# Side-chain replacements in a minibinder against a single-stranded DNA-binding protein

The target was a single-stranded DNA-binding protein from Bacteroidota.

Target sequence: MKTFRNHVQLIGRLGADPEVKNLEKGMKVARLSLATNEVIMRQGKRVEETSWHRLVVWGKLASTCEQYLRKGREIAVSGKLTYNTWKDNKGQMHTDTQIVVSELLLLGSPAAAR

Starting binder sequence: MSREEAKAVLRDIYDRLRASEDDPREASFWAISFLQFYANNLGPGDPRARAVFQGRLTLDEFREIIRRIMRKEFGEDR

A model of the two together, with the target as the first chain:
Amino acid sequence: MKTFRNHVQLIGRLGADPEVKNLEKGMKVARLSLATNEVIMRQGKRVEETSWHRLVVWGKLASTCEQYLRKGREIAVSGKLTYNTWKDNKGQMHTDTQIVVSELLLLGSPAAAR
Amino acid sequence: MSREEAKAVLRDIYDRLRASEDDPREASFWAISFLQFYANNLGPGDPRARAVFQGRLTLDEFREIIRRIMRKEFGEDR
């Protein structure tokens, strides 16, 4: 269930095909790379800024990703922001940020033939 | 999903976490996946499992929390 305490909504395009892993009992998890573009005005000119987001999708929704999503597809997602801190081989601290997706909407694609 | 099926999936995720010991980025993915799956499918039971989403913990601290969950859910097998 979403809350104002931790909720993210993004609209963007996939930078690569989904990476899907099959787990026990038919469970699936998909990892997605999503680009969001924003147009800002700088000195009277339009400038595009791109941000990259890591998304994680589970279960039936991951199966939907596997079946319907490809590089370049536009989607809307909502989910929860998560963090994990780790050290690399040089002892430097890093933080990985991921969005665990709870809702996903396919944009710009017609409904599959019914 | 039955509780028994969810525990099998959770064990699978744990095994993938352990197999990623030499790849911190991949290990962090499986650690987060473990805690999210546990919270969503086996219940929140342990407040420390939820705290991982609200704070900054090292990968070793994540592993310790996850081991405690594994002992709780699978216990005697060590």

All structures and binding effects described here were computed, not measured.

## 1. S33F/F37Q

The starting design served as the first template, the best design so far. In its helix 2, S33 lay against target W58 and F37 grazed target M27. The predicted effect of S33F/F37Q was strongly negative. The mutant could not be placed reliably on the target. Phenylalanine may have crowded W58, but the two replacements were not tested separately.

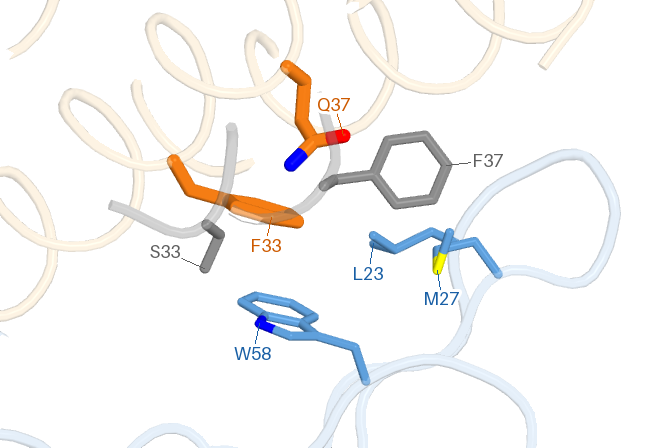
S33F/F37Q near target L23, M27 and W58, with old side chains in gray, new ones in orange and target residues in blue. Throughout, dashed lines are the polar contacts of just the one model drawn; the text goes by what most predictions agree on, which may be fewer bonds.

## 2. D12E/F29W

Binder D12, in helix 1, touched target L23 and E24 and hydrogen-bonded to the E24 backbone; F29, in helix 2, rested on target R31 and V56. The calculation disfavored D12E/F29W. E12 kept the same contacts, while W29 additionally reached target V29 and Q98. Binder R16, however, lost its hydrogen bond to the target N22 backbone and approached the like charge of target K21, which may have outweighed the added packing.

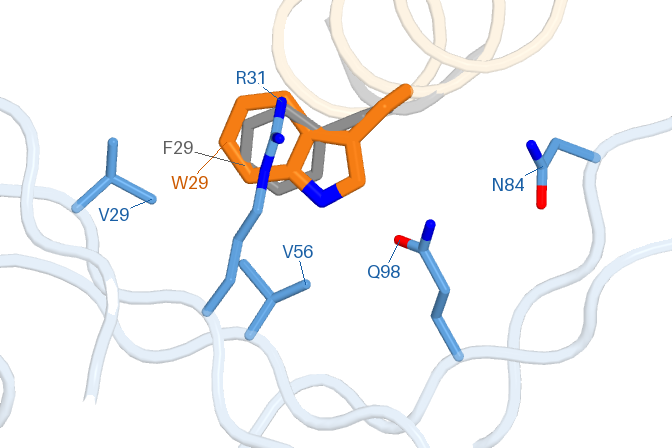
F29W with target V29, R31, V56, N84 and Q98.

## 3. R25T/F37H

In binder helix 2, R25 lay against target W86 and formed a salt bridge with target D96, despite the nearby positive charge of target R54. Binder F37 brushed target M27. R25T/F37H was predicted to bind much more weakly, and no dependable model of the complex emerged. Short, neutral threonine cannot form the salt bridge, a plausible cause, although F37H may also have contributed.

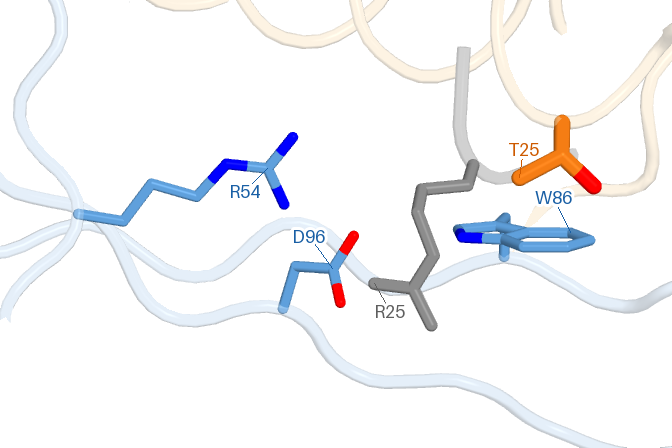
R25T with target R54, W86 and D96.

## 4. E26F/F53M

Binder E26, in helix 2, formed a salt bridge with target R31, whereas F53, in helix 3, had no consistent partner. E26F/F53M was strongly disfavored by the calculation. Its position on the target was uncertain, so loss of the charge pair remained only a possible explanation.

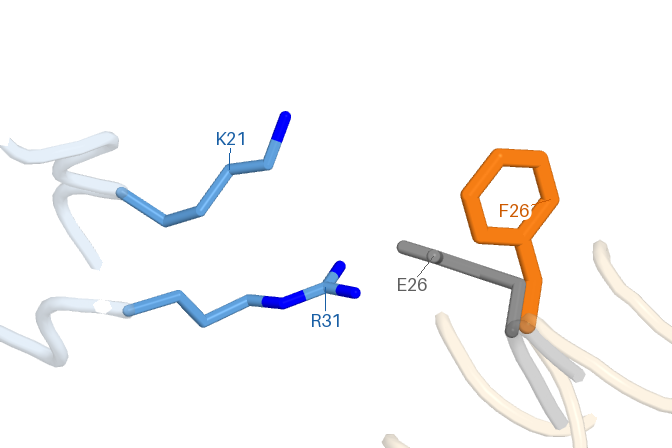
E26F with target K21 and R31.

## 5. I13F/R56Q

Binder I13, in helix 1, nestled against target L23 and W58; the loop residue R56 made no lasting contact. For I13F/R56Q, the predicted effect was large and negative. F13 kept both partners and the Q56 backbone hydrogen-bonded to target K87, but binder R16 again approached target K21. The larger ring may have disturbed a close fit, though the contacts did not clearly explain so large a loss.

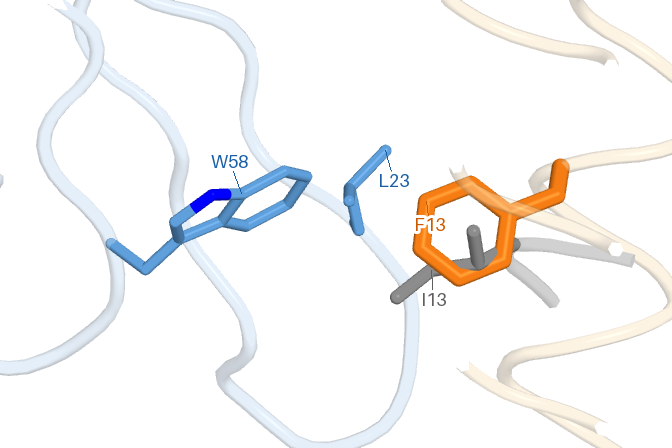
I13F with target L23 and W58.

## 6. F53Y

F53Y added a hydroxyl to a ring in binder helix 3 that had no regular contact with the target. The mutant was predicted to bind more tightly and became the template. Y53 lay against target K80 and T82, and binder I32 and V52 also gained contact with T82. The more polar ring probably suited these polar strand residues and helped settle its neighbors against them.

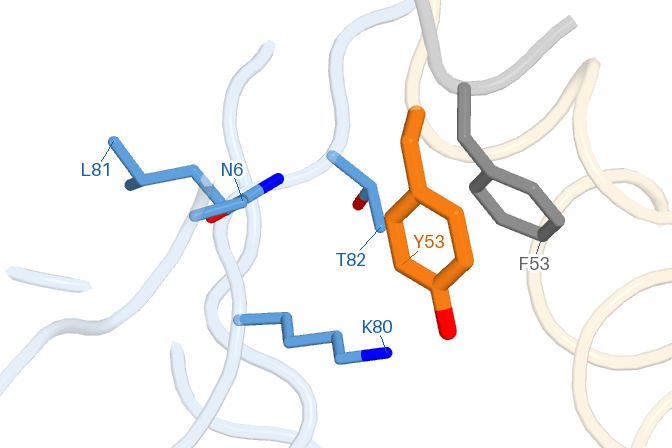
F53Y with target N6, K80, L81 and T82.

## 7. I32S/F62K

Binder I32, in helix 2, touched target T82 and N84, and F62, in helix 4, also touched N84. The calculation favored I32S/F62K, and both replacements were carried forward. S32 hydrogen-bonded to target N84, and K62 to the target Y83 backbone. Binder S28 switched its hydrogen bond from N84 to the target T85 backbone, while binder L57 lost its backbone pairing with T85. This polar stretch seemed to prefer hydrogen-bonding partners to hydrophobic ones, although neither replacement could be credited alone.

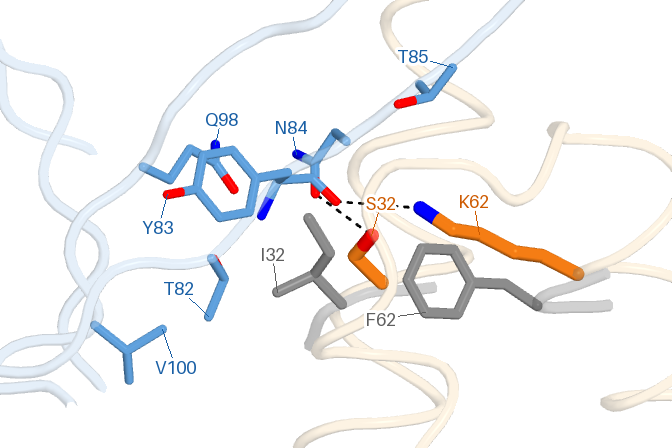
I32S/F62K with target T82, Y83, N84, T85, Q98 and V100.

## 8. R25K/F29M

In binder helix 2, R25 paired with target D96 and touched W86, while F29 covered target R31 and V56. R25K/F29M had a negative predicted effect. K25 stayed against W86 but lost the salt bridge, and M29 retained only R31. Either loss could have mattered; keeping a positive charge did not preserve arginine's ion pair.

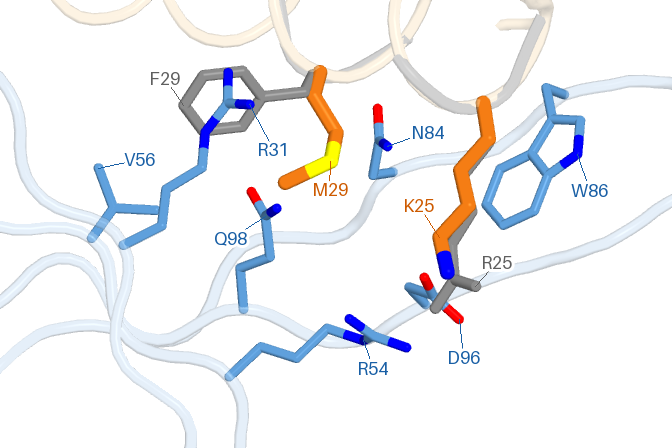
R25K/F29M with target R31, R54, V56, N84, W86, D96 and Q98.

## 9. F29W/S33A

F29W/S33A altered two residues of binder helix 2: F29, against target R31 and V56, and S33, against target W58. Predicted binding was essentially unchanged, and the template was kept. W29 added contact with target V29 and a hydrogen bond to Q98, and A33 still met W58. These gains may have been offset, since binder W30 lost contact with V29 and binder K62 lost its hydrogen bond.

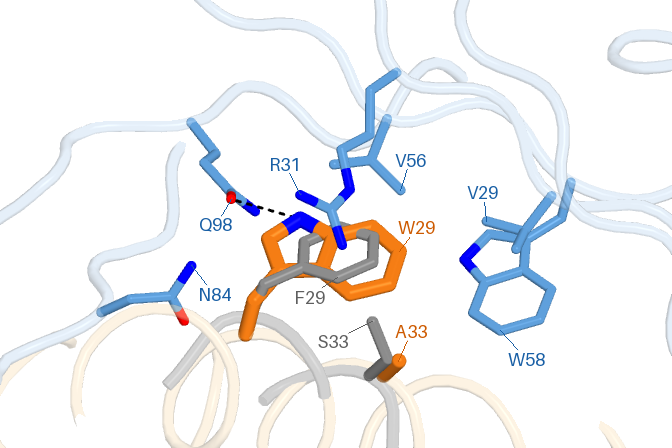
F29W/S33A with target V29, R31, V56, W58, N84 and Q98.

## 10. S33A/G55A

Binder S33 sat against target W58, and G55, in a binder loop, only skimmed target Y83 and T85. The predicted effect of S33A/G55A was positive, making it the new template. A33 preserved the W58 contact, and A55 settled against Y83. A methyl group plausibly suited each aromatic surface. The new packing pointed toward G55A, but neither replacement was tested alone.

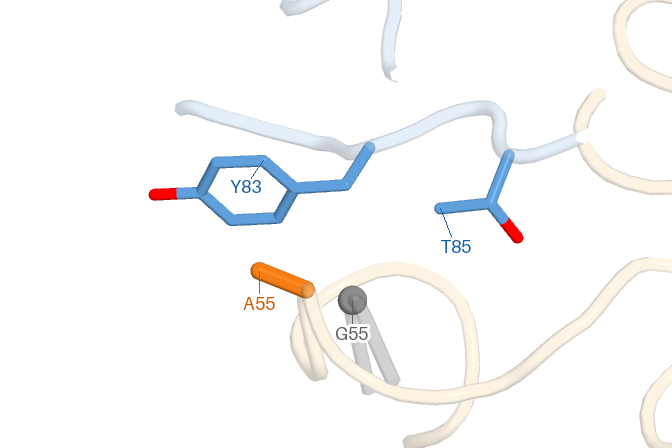
G55A with target Y83 and T85.

## 11. D77L

D77L removed a charge near the binder's C terminus, where D77 had no consistent target partner. The calculation showed no clear preference, and the template stood. L77 likewise stayed out of the interface, which probably explained the indifference.

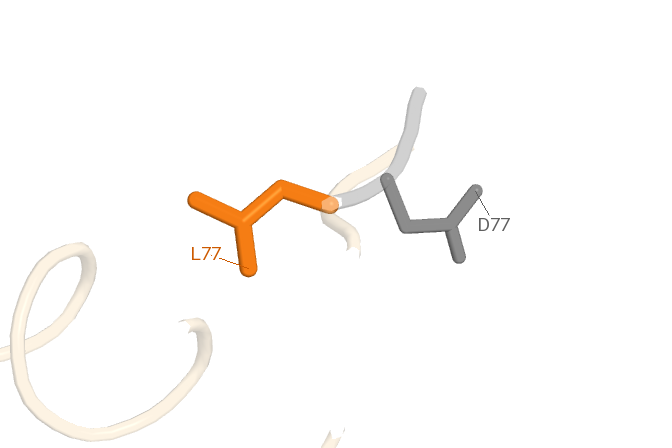
D77L, with no target residue close enough to be drawn.

## 12. L59P

Binder L59, at the start of helix 4, leaned on target W86. L59P was predicted to bind about as tightly as the template and was not adopted. P59 touched target T85, W86 and M93, and binder R56 and K62 gained hydrogen bonds, but binder P24, S28 and Q36 each lost packing. Proline is often tolerated where a helix begins, and here gains and losses apparently balanced.

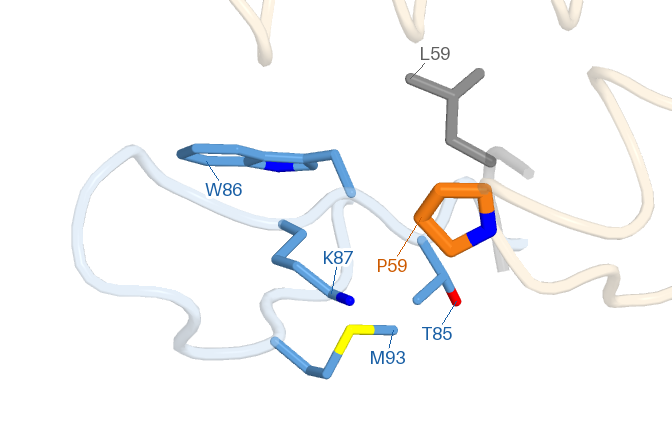
L59P with target T85, W86, K87 and M93.

## 13. E26K/K62H

Binder E26 paired with target R31 while lying near the like-charged target E19; binder K62 hydrogen-bonded to the target Y83 backbone. E26K/K62H was predicted to bind more weakly. K26 found no stable partner, and H62 only grazed Y83. Any relief of repulsion from E19 seemed insufficient to repay the lost polar interactions.

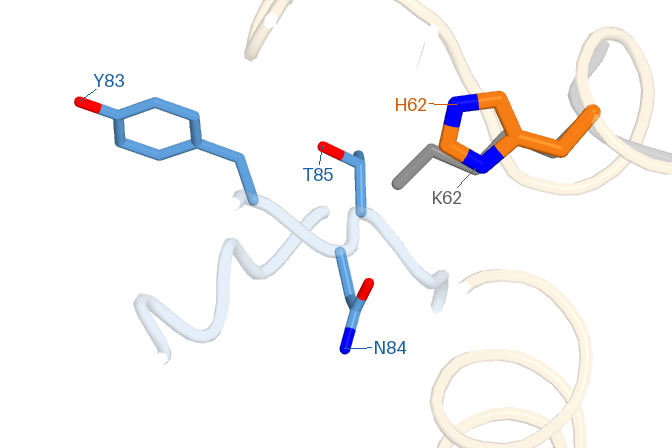
K62H with target Y83, N84 and T85.

## 14. R16Y

In binder helix 1, R16 hydrogen-bonded to the target N22 backbone and lay along target L23. The calculation strongly disfavored R16Y. Y16 touched target K21 and L23 but lacked the hydrogen bond, while binder W30 and L59 lost contact with target L23 and W86, respectively. Arginine's flexible reach to the backbone was probably something a rigid ring could not reproduce.

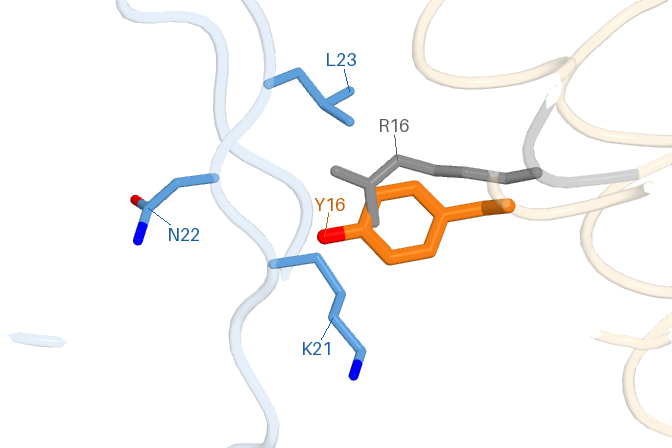
R16Y with target K21, N22 and L23.

## 15. V9A

Binder V9, in helix 1, fitted against target L23, E24, K25 and M27. Shortening it through V9A had a negative predicted effect. A9 made only glancing contact with E24 and M27, suggesting that valine's branched side chain was needed to fill the space beside this turn of the target.

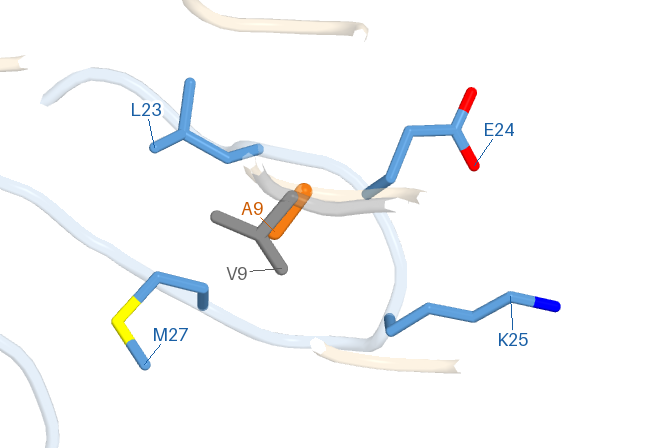
V9A with target L23, E24, K25 and M27.

## 16. F29M

F29M, now alone, replaced the binder ring that spanned target R31 and V56. Weaker binding was predicted. M29 touched only R31, and the salt bridge from binder E26 to R31 disappeared. The flat ring may have both covered V56 and helped position the target arginine.

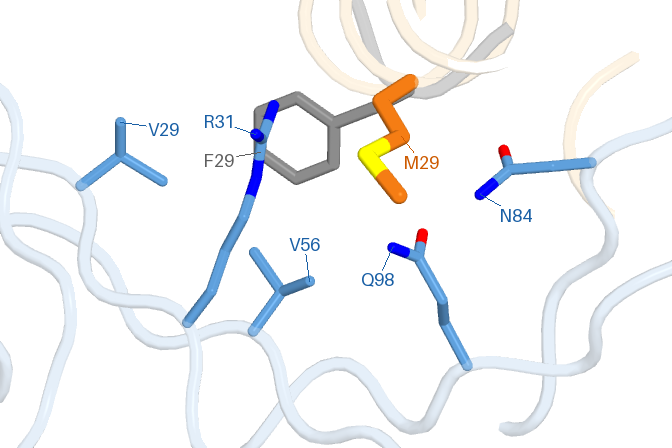
F29M with target V29, R31, V56, N84 and Q98.

## 17. D12E/F29W

D12E/F29W recurred on the current template, where D12 still met target L23 and E24, and F29 target R31 and V56. This time the predicted effect was about neutral, and the template was retained. E12 reproduced the old contacts; W29 added target V29 and a hydrogen bond to Q98, while binder W30 lost target L23 and V29. The Q98 bond and the survival of binder R16's hydrogen bond distinguished this case from mutant 2 and may have explained the milder result.

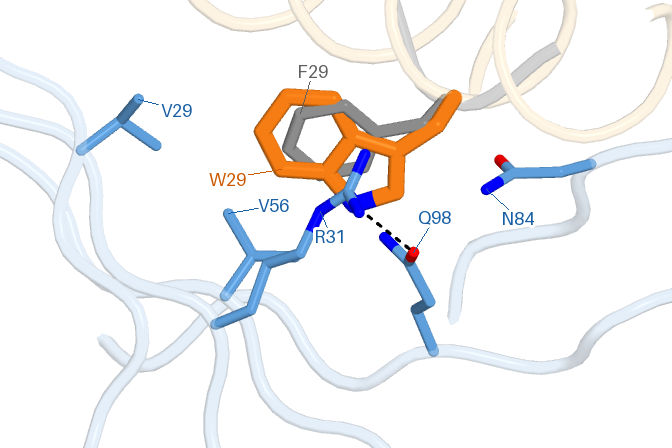
F29W with target V29, R31, V56, N84 and Q98.

## 18. S28Y

The small S28, in binder helix 2, was tucked against target N84 and W86. S28Y was predicted to bind far more weakly. Y28 kept both partners, touched target T85 and hydrogen-bonded to its backbone, but binder L59 lost contact with W86. Crowding by the ring was a possible cause; the contacts alone did not account for the size of the penalty.

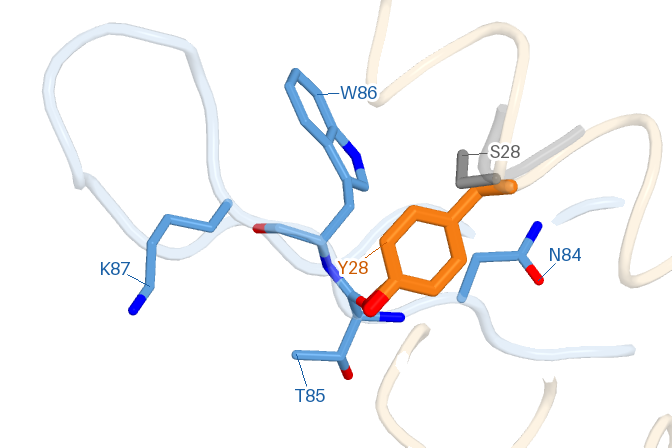
S28Y with target N84, T85, W86 and K87.

## 19. F29L

F29L put a branched aliphatic side chain in place of the binder ring lying on target R31 and V56. The replacement was disfavored by the calculation. Like methionine, leucine kept R31 but missed V56, and binder S28 and L59 also lost packing. Hydrophobicity without an aromatic ring's reach appeared insufficient here.

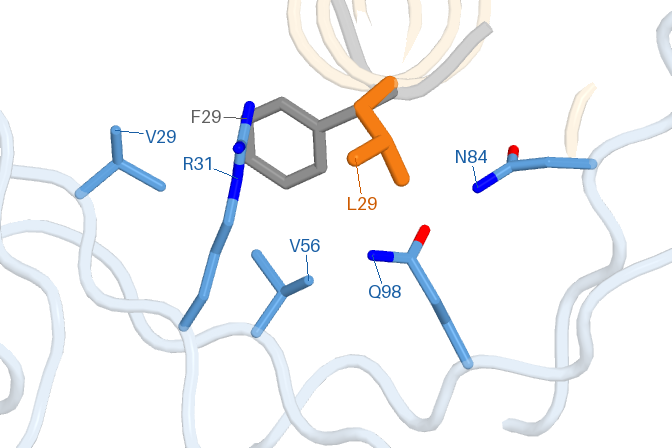
F29L with target V29, R31, V56, N84 and Q98.

## The final design and what the target wants

The best design was mutant 10, which carried I32S/S33A/F53Y/G55A/F62K. It was predicted to bind much more tightly than the starting design, and its interface was modelled with confidence.

Final binder sequence: MSREEAKAVLRDIYDRLRASEDDPREASFWASAFLQFYANNLGPGDPRARAVYQARLTLDEKREIIRRIMRKEFGEDR

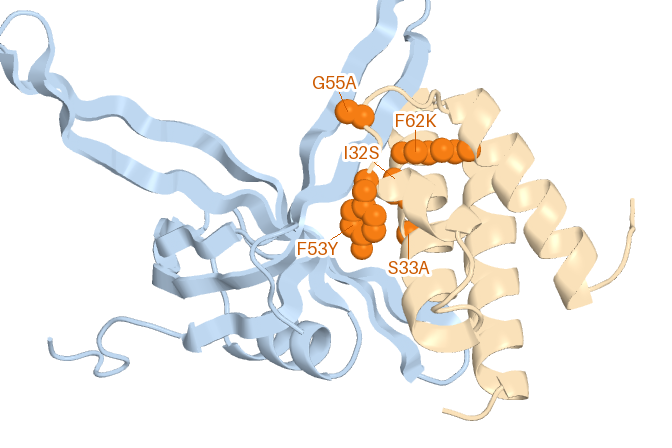
The final complex, with the target in pale blue, the binder in pale orange and side chains that differ from the start as orange spheres.

Along binder helix 1, the predictions favored medium-sized aliphatic residues at 9 and 13 around target L23, and arginine at 16 to reach the target N22 backbone. Either acidic residue made the same contacts at 12.

In helix 2, they favored keeping R25 and E26 opposite target D96 and R31, and an aromatic ring at 29 across target R31 and V56, with tryptophan offering no advantage over phenylalanine. Small residues suited the positions nearby: serine at 28 and 32 beside target N84, and alanine at 33 against target W58.

Along the target strand from K80 to T85, the favored designs offered tyrosine at 53, alanine at 55 and a hydrogen-bonding lysine at 62. Of the retained replacements, only F53Y was tested alone.

The predictions argued against shrinking binder V9, replacing F29 with an aliphatic residue, or putting tyrosine at 16 or 28. With less certainty, because the replacements came in pairs, they also argued against bulky rings at 13 and 33, polar replacements of F37, and breaking either salt bridge.